User: What surface of the target, a YjbQ family protein from Methanosarcina sp., does this 92-residue minibinder cover?
Target: MPVETREISVTAKEDCGIVNITEMVSEEVENSKIRSGTVTVFCIGSTGAITTMEFELNLSKDVEETLNELIPLNKDYHHHKTWGDFNGGSHLRSLIVGPSLTVPFVEKKLTLGTWQQIVYINFDRIKKVRKIVLQIIGEF
Starting binder: NEKEEKDNARLLLSLEKTVKKYVERLKSGGGEGYEATLESIEWIVEEHSELVEENKDNELVRKRGERFLAFLKKNKEYVSEESIEELKKLLQ

In silico complex, binder last:
């Protein structure tokens, strides 16, 4: 089965920067030789996440507020004793949301809902350029 | 580098398409959530302007910004004058 691997770069604000990457993913699928299959979107690094959401202001506020309540970044986590970088909450957020998702596509069209956008979220304590792998698998 | 410049311009496309979807929803009557949809349009336009400002030496970003500005001017009933003027100033 054919496989094409692509890479994109995304910069996002620290702590809870949400970036809509839907069209970047869509364009890489459209530029591939594969007509129908799946694309895996994978964030390289354990302080970022990939998911879908409605890209809507009130939901973005709810995301940040909910994460601040459940996994506050300013808490002194055990992980900080390992490297001293004070990003324990960033790692916990990443591993709970997840670093990847797989989206089916048919005839080069992602099977997303109308109000469903692919987002990258930066949980790191610094603004960061993140590499995201797109692996496209399917049929010509 | 050229790949990063291209990727930054592509981020604008995601924002632009999302605004266009919201504008189409409002033109279709909007229904519940009309005001919240307007707020989301403003938020996304602000995010777009921030990317343009951060990438003002990037010709691809500037070209996309000019096309988006033309779209906003044709759809003034859904976007504040302040947001349109801000993007216009950034592209000058």
């Amino acid at each position: 089965m054919p496989v094409e691997t692509r890479e994109i770069s995304v910069t996002a604000k620290e702590d809870c920067g949400i970036v809509n990457i839907t069209e970047m993913v869509s364009e890489e699928v459209e530029n591939s030789k594969i007509r129908s299959g799946t694309v895996t979107v994978f964030c390289i690094g354990s302080t970022g996440a990939i998911t879908t959401m409605e890209f809507e202001l009130n939901l973005s506020k709810d995301v940040e507020e909910t994460l601040n309540e459940l996994i506050p970044l300013n808490k002194d986590y055990h992980h900080h004793k390992t490297w001293g970088d004070f990003n324990g909450g960033s790692h916990l957020r990443s591993l709970i949301v997840g670093p990847s998702l797989t989206v089916p596509f048919v005839e080069k069209k992602l099977t997303l809902g109308t109000w469903q956008q692919i987002v990258y979220i930066n949980f790191d304590r610094i603004k960061k350029v993140r590499k995201i792998v797109l692996q496209i698998i399917g049929e010509f | 580098n050229e790949k990063e410049e291209k990727d930054n311009a592509r981020l604008l496309l995601s924002l632009e398409k999302t605004v266009k979807k919201y504008v189409e929803r409002l033109k279709s009557g909007g229904g519940e959530g009309y005001e919240a949809t307007l707020e989301s349009i403003e938020w996304i336009v602000e995010e777009h302007s921030e990317l343009v400002e951060e990438n003002k030496d990037n010709e691809l970003v500037r070209k996309r910004g000019e096309r988006f500005l033309a779209f906003l001017k044709k759809n003034k009933e859904y976007v504040s004058e302040e947001s349109i003027e801000e993007l216009k100033k950034l592209l000058q």

Advisor: Two binder helices cover the target's edge strand around Ser9, an acidic helix bearing Glu23, Met24 and Glu27, and loops carrying Phe55 and Trp115. All structures and binding outcomes here are predicted, not measured.

User: Does Leu13Tyr/Glu47Ala bring stronger predicted binding than the starting design, our template?

Advisor: No, predicted binding weakens. Tyr13 rests on target Glu23 as leucine does, while Ala47 gives up a salt bridge to target Lys13. Binder Arg25 gains one to target Glu54, apparently without compensating.

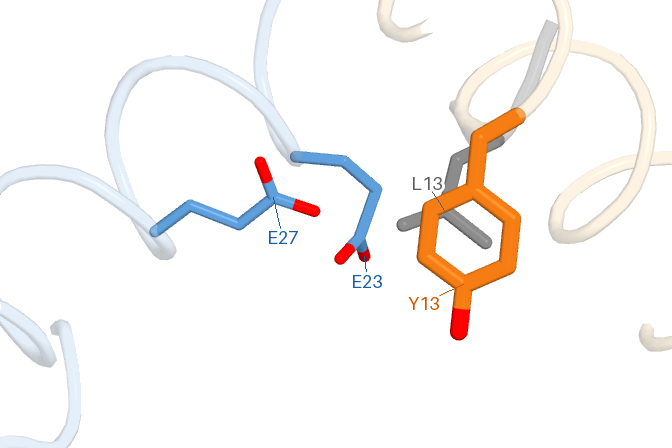
Leu13Tyr near target Glu23 and Glu27, with the old side chain gray, the new orange and target residues blue. Only one of the repeated predictions is pictured each time, with dashes for its possible hydrogen bonds; the text follows the consensus of the predictions, so the two can differ.

User: Would Arg10Lys/Leu11Glu be expected to raise or lower binding?

Advisor: Raise it, most likely, so this becomes the template. Lys10 keeps the salt bridge to target Glu27, drops the one to Glu28 and adds contact with Met24. Position 11 shifts from target Met24 to Val19, and binder Lys3 now pairs with target Glu28. Either replacement could be responsible.

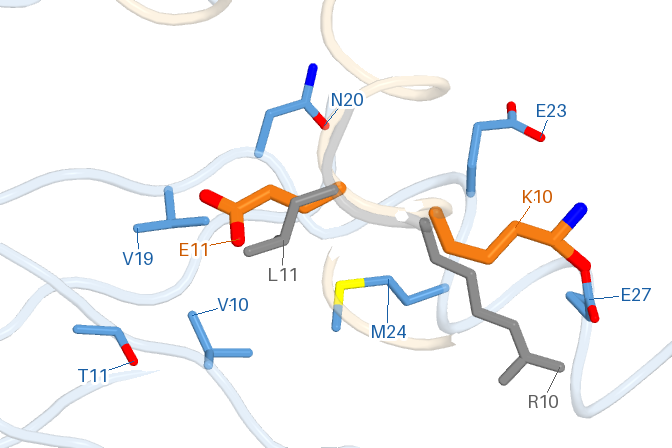
Arg10Lys/Leu11Glu with target Val19, Met24 and Glu27.

User: Tell me if Tyr22Leu/Ser40Ala compromises predicted binding.

Advisor: Yes, severely, and no reliable bound arrangement emerges. In the template, Tyr22 hydrogen-bonds to target Glu54 and the Phe55 backbone, and Ser40 to target Glu56 and the Leu57 backbone. Removing both hydroxyls plausibly unmoors the binder from this loop.

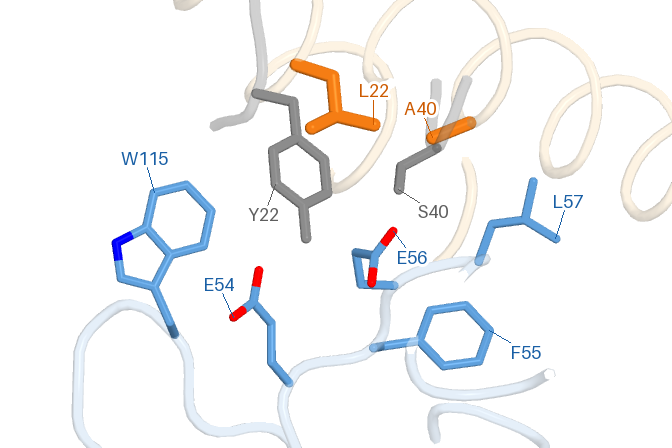
Tyr22Leu/Ser40Ala with target Glu54 to Leu57 and Trp115.

User: How should Asn8Arg/Ser40Thr rank against the template?

Advisor: Far above it in predicted binding, and both replacements carry forward. Asn8 has no lasting contact, whereas the longer Arg8 reaches the backbone of target Ser9, a residue that binder Glu4 now also hydrogen-bonds. Thr40 keeps serine's hydrogen bonds and, with an extra methyl, sits against target Glu56. Their shares of the gain are unresolved.

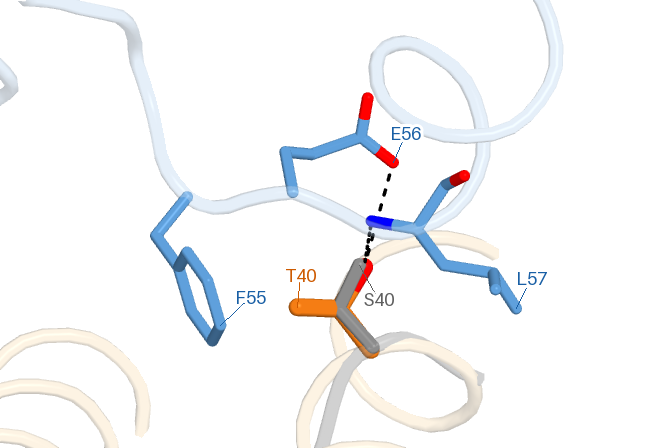
Ser40Thr with target Phe55, Glu56 and Leu57.

User: Can Arg8Tyr/Trp43Phe out-bind the template?

Advisor: No, it is predicted to fall far short. Tyr8 trades the target's Ser9 backbone for a hydrogen bond to its Thr11. Trp43 spans target Phe55, Glu56, Leu57 and Ser60, but the smaller phenylalanine reaches only Phe55 and Leu57. Both losses may count.

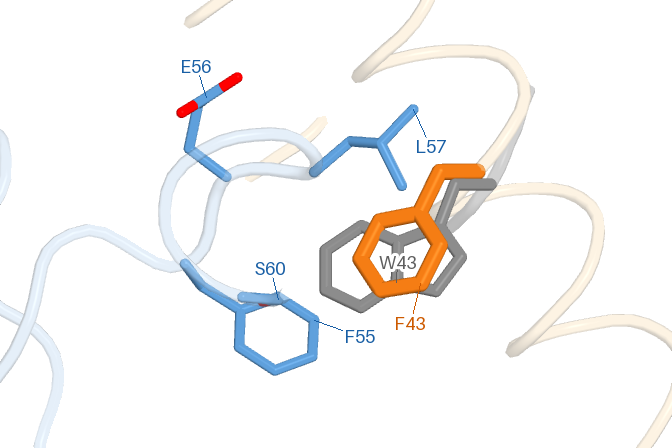
Trp43Phe with target Phe55, Glu56, Leu57 and Ser60.

User: Could Asp7Asn/Lys10Leu cost the binder some grip?

Advisor: No, the modelled grip stays about the same, and the template stands. Asn7 loses hydrogen bonds to target Ser9 but escapes the like charge of target Glu28. Leu10 exchanges a salt bridge for added contact with target Glu23. Gains and losses may cancel.

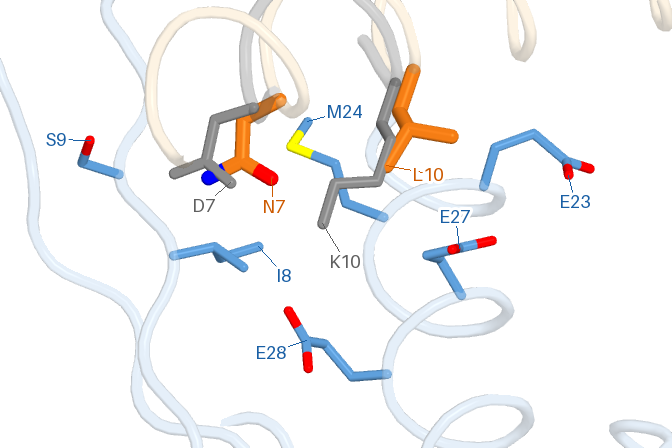
Asp7Asn/Lys10Leu with target Ser9, Glu23, Met24 and Glu28.

User: Does Tyr22Met/Glu54Phe strengthen predicted binding?

Advisor: No, predicted binding weakens greatly. Met22 still lies against target Trp115 but cannot reproduce tyrosine's hydrogen bonds. At binder position 54, phenylalanine only grazes target Lys127, where glutamate forms a salt bridge. Losing polar links at both sites is the likely cost.

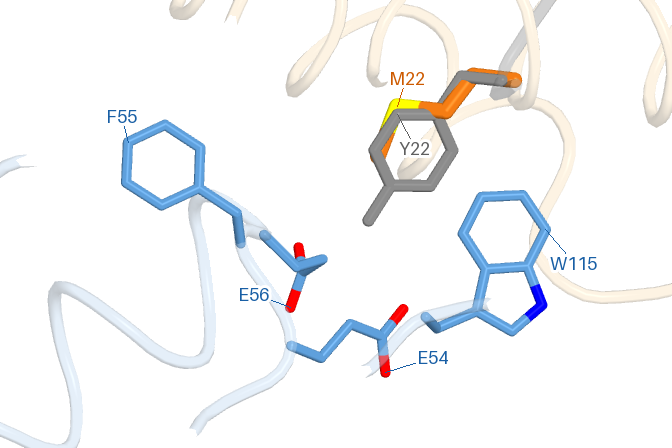
Tyr22Met with target Glu54, Phe55 and Trp115.

User: Would Glu39Gln/Ile44Gly be expected to raise or lower binding?

Advisor: Lower it sharply, most likely. Position 39 only brushes target Leu57 either way, while Gly44 abandons isoleucine's contact with target Phe55. Glycine also tends to destabilize helices, making it the likelier cause.

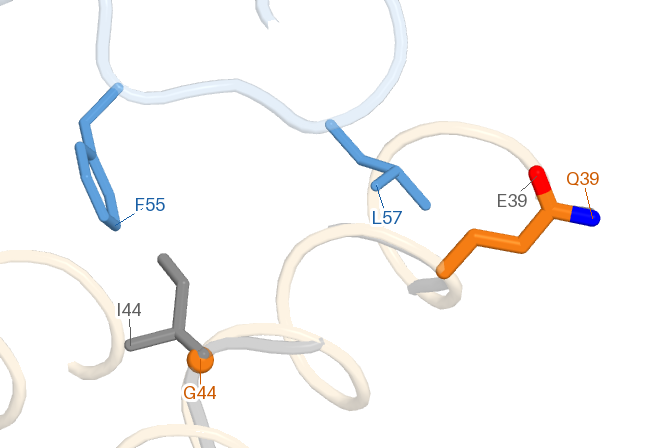
Glu39Gln/Ile44Gly with target Phe55 and Leu57.

User: Tell me if Lys10Phe compromises binding.

Advisor: It doesn't; predicted binding strengthens, giving a new template. Lysine's salt bridge, by now with target Glu28, disappears, but the ring lies across target Glu23, Met24 and Glu27. Covering methionine and the glutamates' carbon stems seems worth more than pairing charges here.

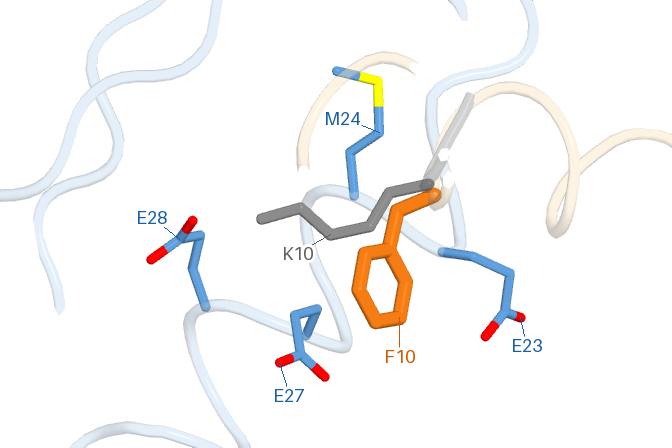
Lys10Phe with target Glu23, Met24, Glu27 and Glu28.

User: Where should Asp7Ile/Phe10Tyr rank?

Advisor: Far below the template, by prediction. Ile7 still touches target Ile8 but loses Met24 and the Ser9 backbone hydrogen bond, and binder Lys3 loses its salt bridge to target Glu28. Tyr10 keeps the ring contacts and adds a hydrogen bond to target Glu27.

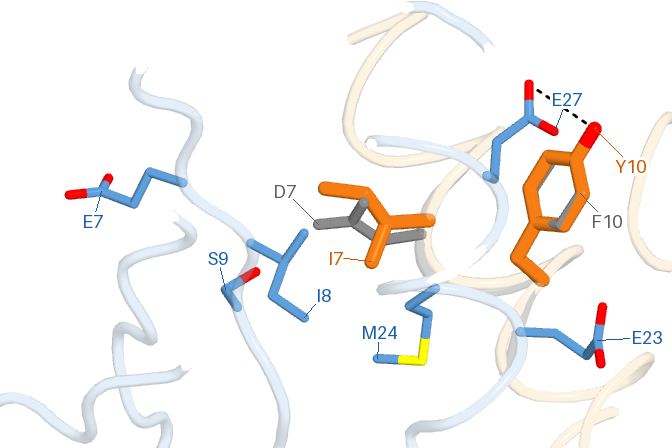
Asp7Ile/Phe10Tyr with target Ile8, Ser9, Met24 and Glu27.

User: Can Lys21His/Glu50Gln out-bind the template?

Advisor: No, a near tie is predicted, so the template stays. His21 keeps contact with target Trp115 and leans on Thr114 instead of hydrogen-bonding to its backbone. Gln50 and binder Glu47 both let go of target Lys13, suggesting those salt bridges contribute little.

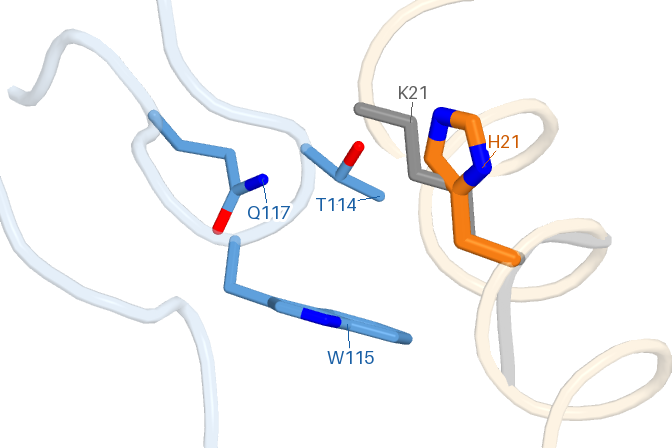
Lys21His with target Thr114, Trp115 and Gln117.

User: Could Lys3Gln/Tyr22Pro cost some grip?

Advisor: Yes, the modelled grip loosens. Gln3 swaps the salt bridge with target Glu28 for a hydrogen bond and releases the target's Glu7 backbone. Pro22 touches target Trp115 but lacks tyrosine's hydrogen bonds. The contacts don't explain why a helix-disrupting proline escapes a larger drop.

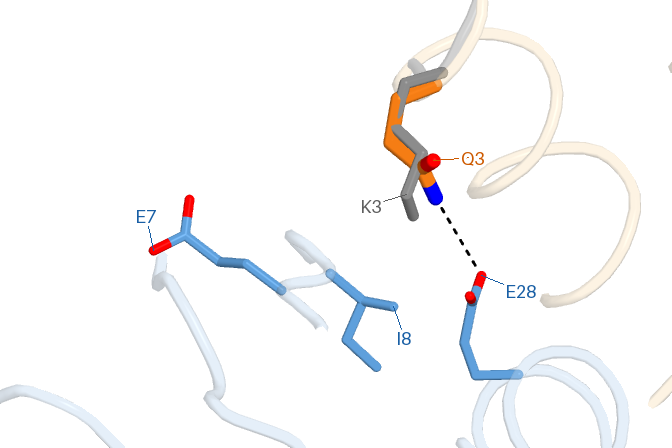
Lys3Gln with target Glu7, Ile8 and Glu28.

User: Does Leu15Gln/Ile44Asp bring stronger predicted binding?

Advisor: No, it is predicted to be much weaker. Leu15 and Ile44 both lie against target Phe55. Gln15 leaves that ring and merely skims target Asn20, while Asp44 puts a charge against it, probably a poor substitute for hydrocarbon.

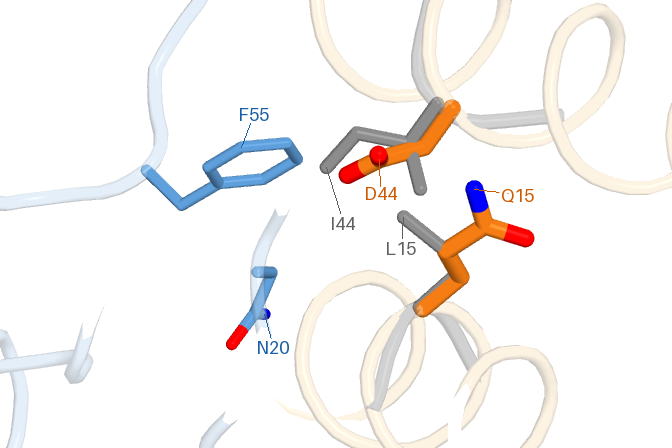
Leu15Gln/Ile44Asp with target Asn20 and Phe55.

User: Would Phe10Tyr alone be expected to raise or lower binding?

Advisor: Neither; it likely changes little, and Phe10 stays. The ring covers the same target residues, and the new hydrogen bond to target Glu27 brings no evident benefit. This implicates isoleucine in the Asp7Ile/Phe10Tyr trial.

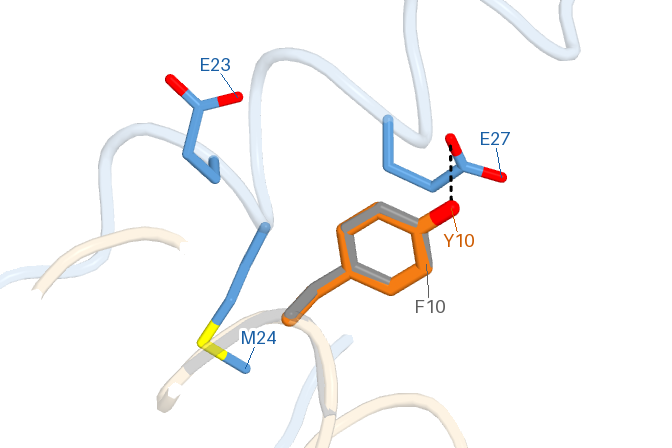
Phe10Tyr with target Glu23, Met24 and Glu27.

User: Tell me if Phe10Arg compromises binding.

Advisor: Yes, in the prediction it does. Arginine forms a salt bridge with target Glu28 and still touches Met24 and Glu27, but leaves Glu23. Again, broad ring contact appears preferable to charge pairing.

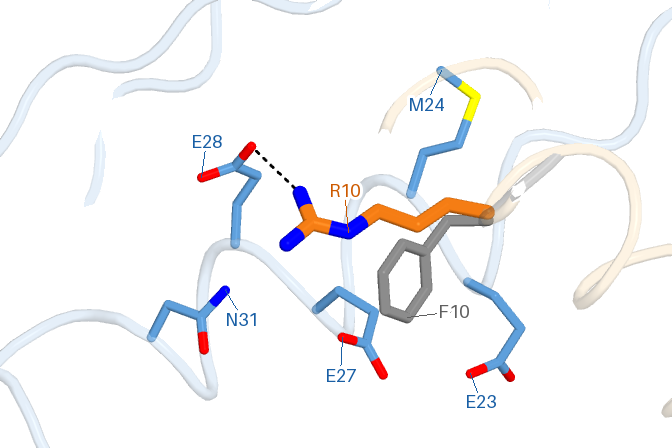
Phe10Arg with target Glu23, Met24, Glu27 and Glu28.

User: How should Leu15Asn/Tyr22Trp rank against the template?

Advisor: Far below it in predicted binding, with no trustworthy placement on the target. Asparagine removes leucine's nonpolar surface beside target Phe55, and tryptophan lacks the hydroxyl tyrosine offers the same loop. Either could be responsible.

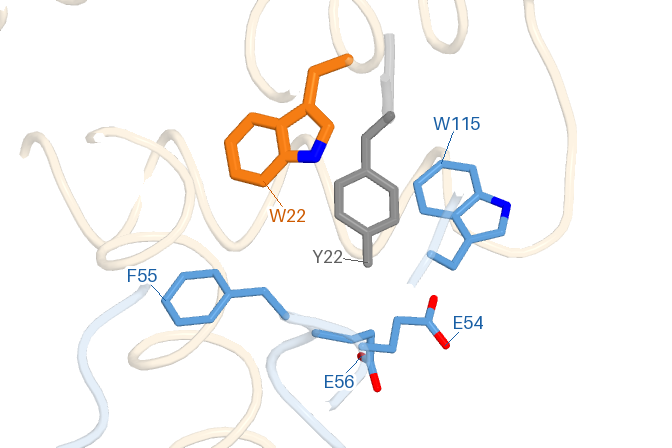
Tyr22Trp laid onto the template's pose, with target Glu54, Phe55, Glu56 and Trp115.

User: Which design is best overall?

Advisor: The one carrying Asn8Arg/Arg10Phe/Leu11Glu/Ser40Thr, predicted to bind far better than the start, with a confidently modelled interface.
Final binder: NEKEEKDRAFELLSLEKTVKKYVERLKSGGGEGYEATLETIEWIVEEHSELVEENKDNELVRKRGERFLAFLKKNKEYVSEESIEELKKLLQ

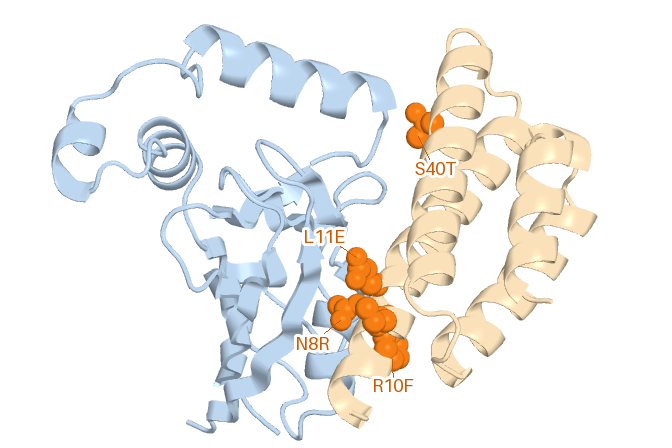
The final complex, target pale blue and binder pale orange, with side chains that differ from the start as orange spheres.

User: What does this target want from a binder?

Advisor: The predictions favor surrounding target Phe55 with large nonpolar side chains: binder Leu15, Trp43 and Ile44. They also favor hydrogen bonds to that loop from binder Tyr22 and Thr40. Every variant altering Tyr22 fares worse, although these positions are only tested in paired replacements.

Over target Glu23, Met24 and Glu27, binder position 10 does best with phenylalanine or tyrosine. Along the target's Ser9 strand, the favored design uses binder Arg8 and Asp7 for backbone hydrogen bonds, with Glu11 against target Val19 nearby. The salt bridges to target Lys13 look dispensable.

The predictions argue against isoleucine at binder position 7, a positive charge at 10, a smaller ring at 43, and glycine or polar replacements for the hydrocarbon around target Phe55.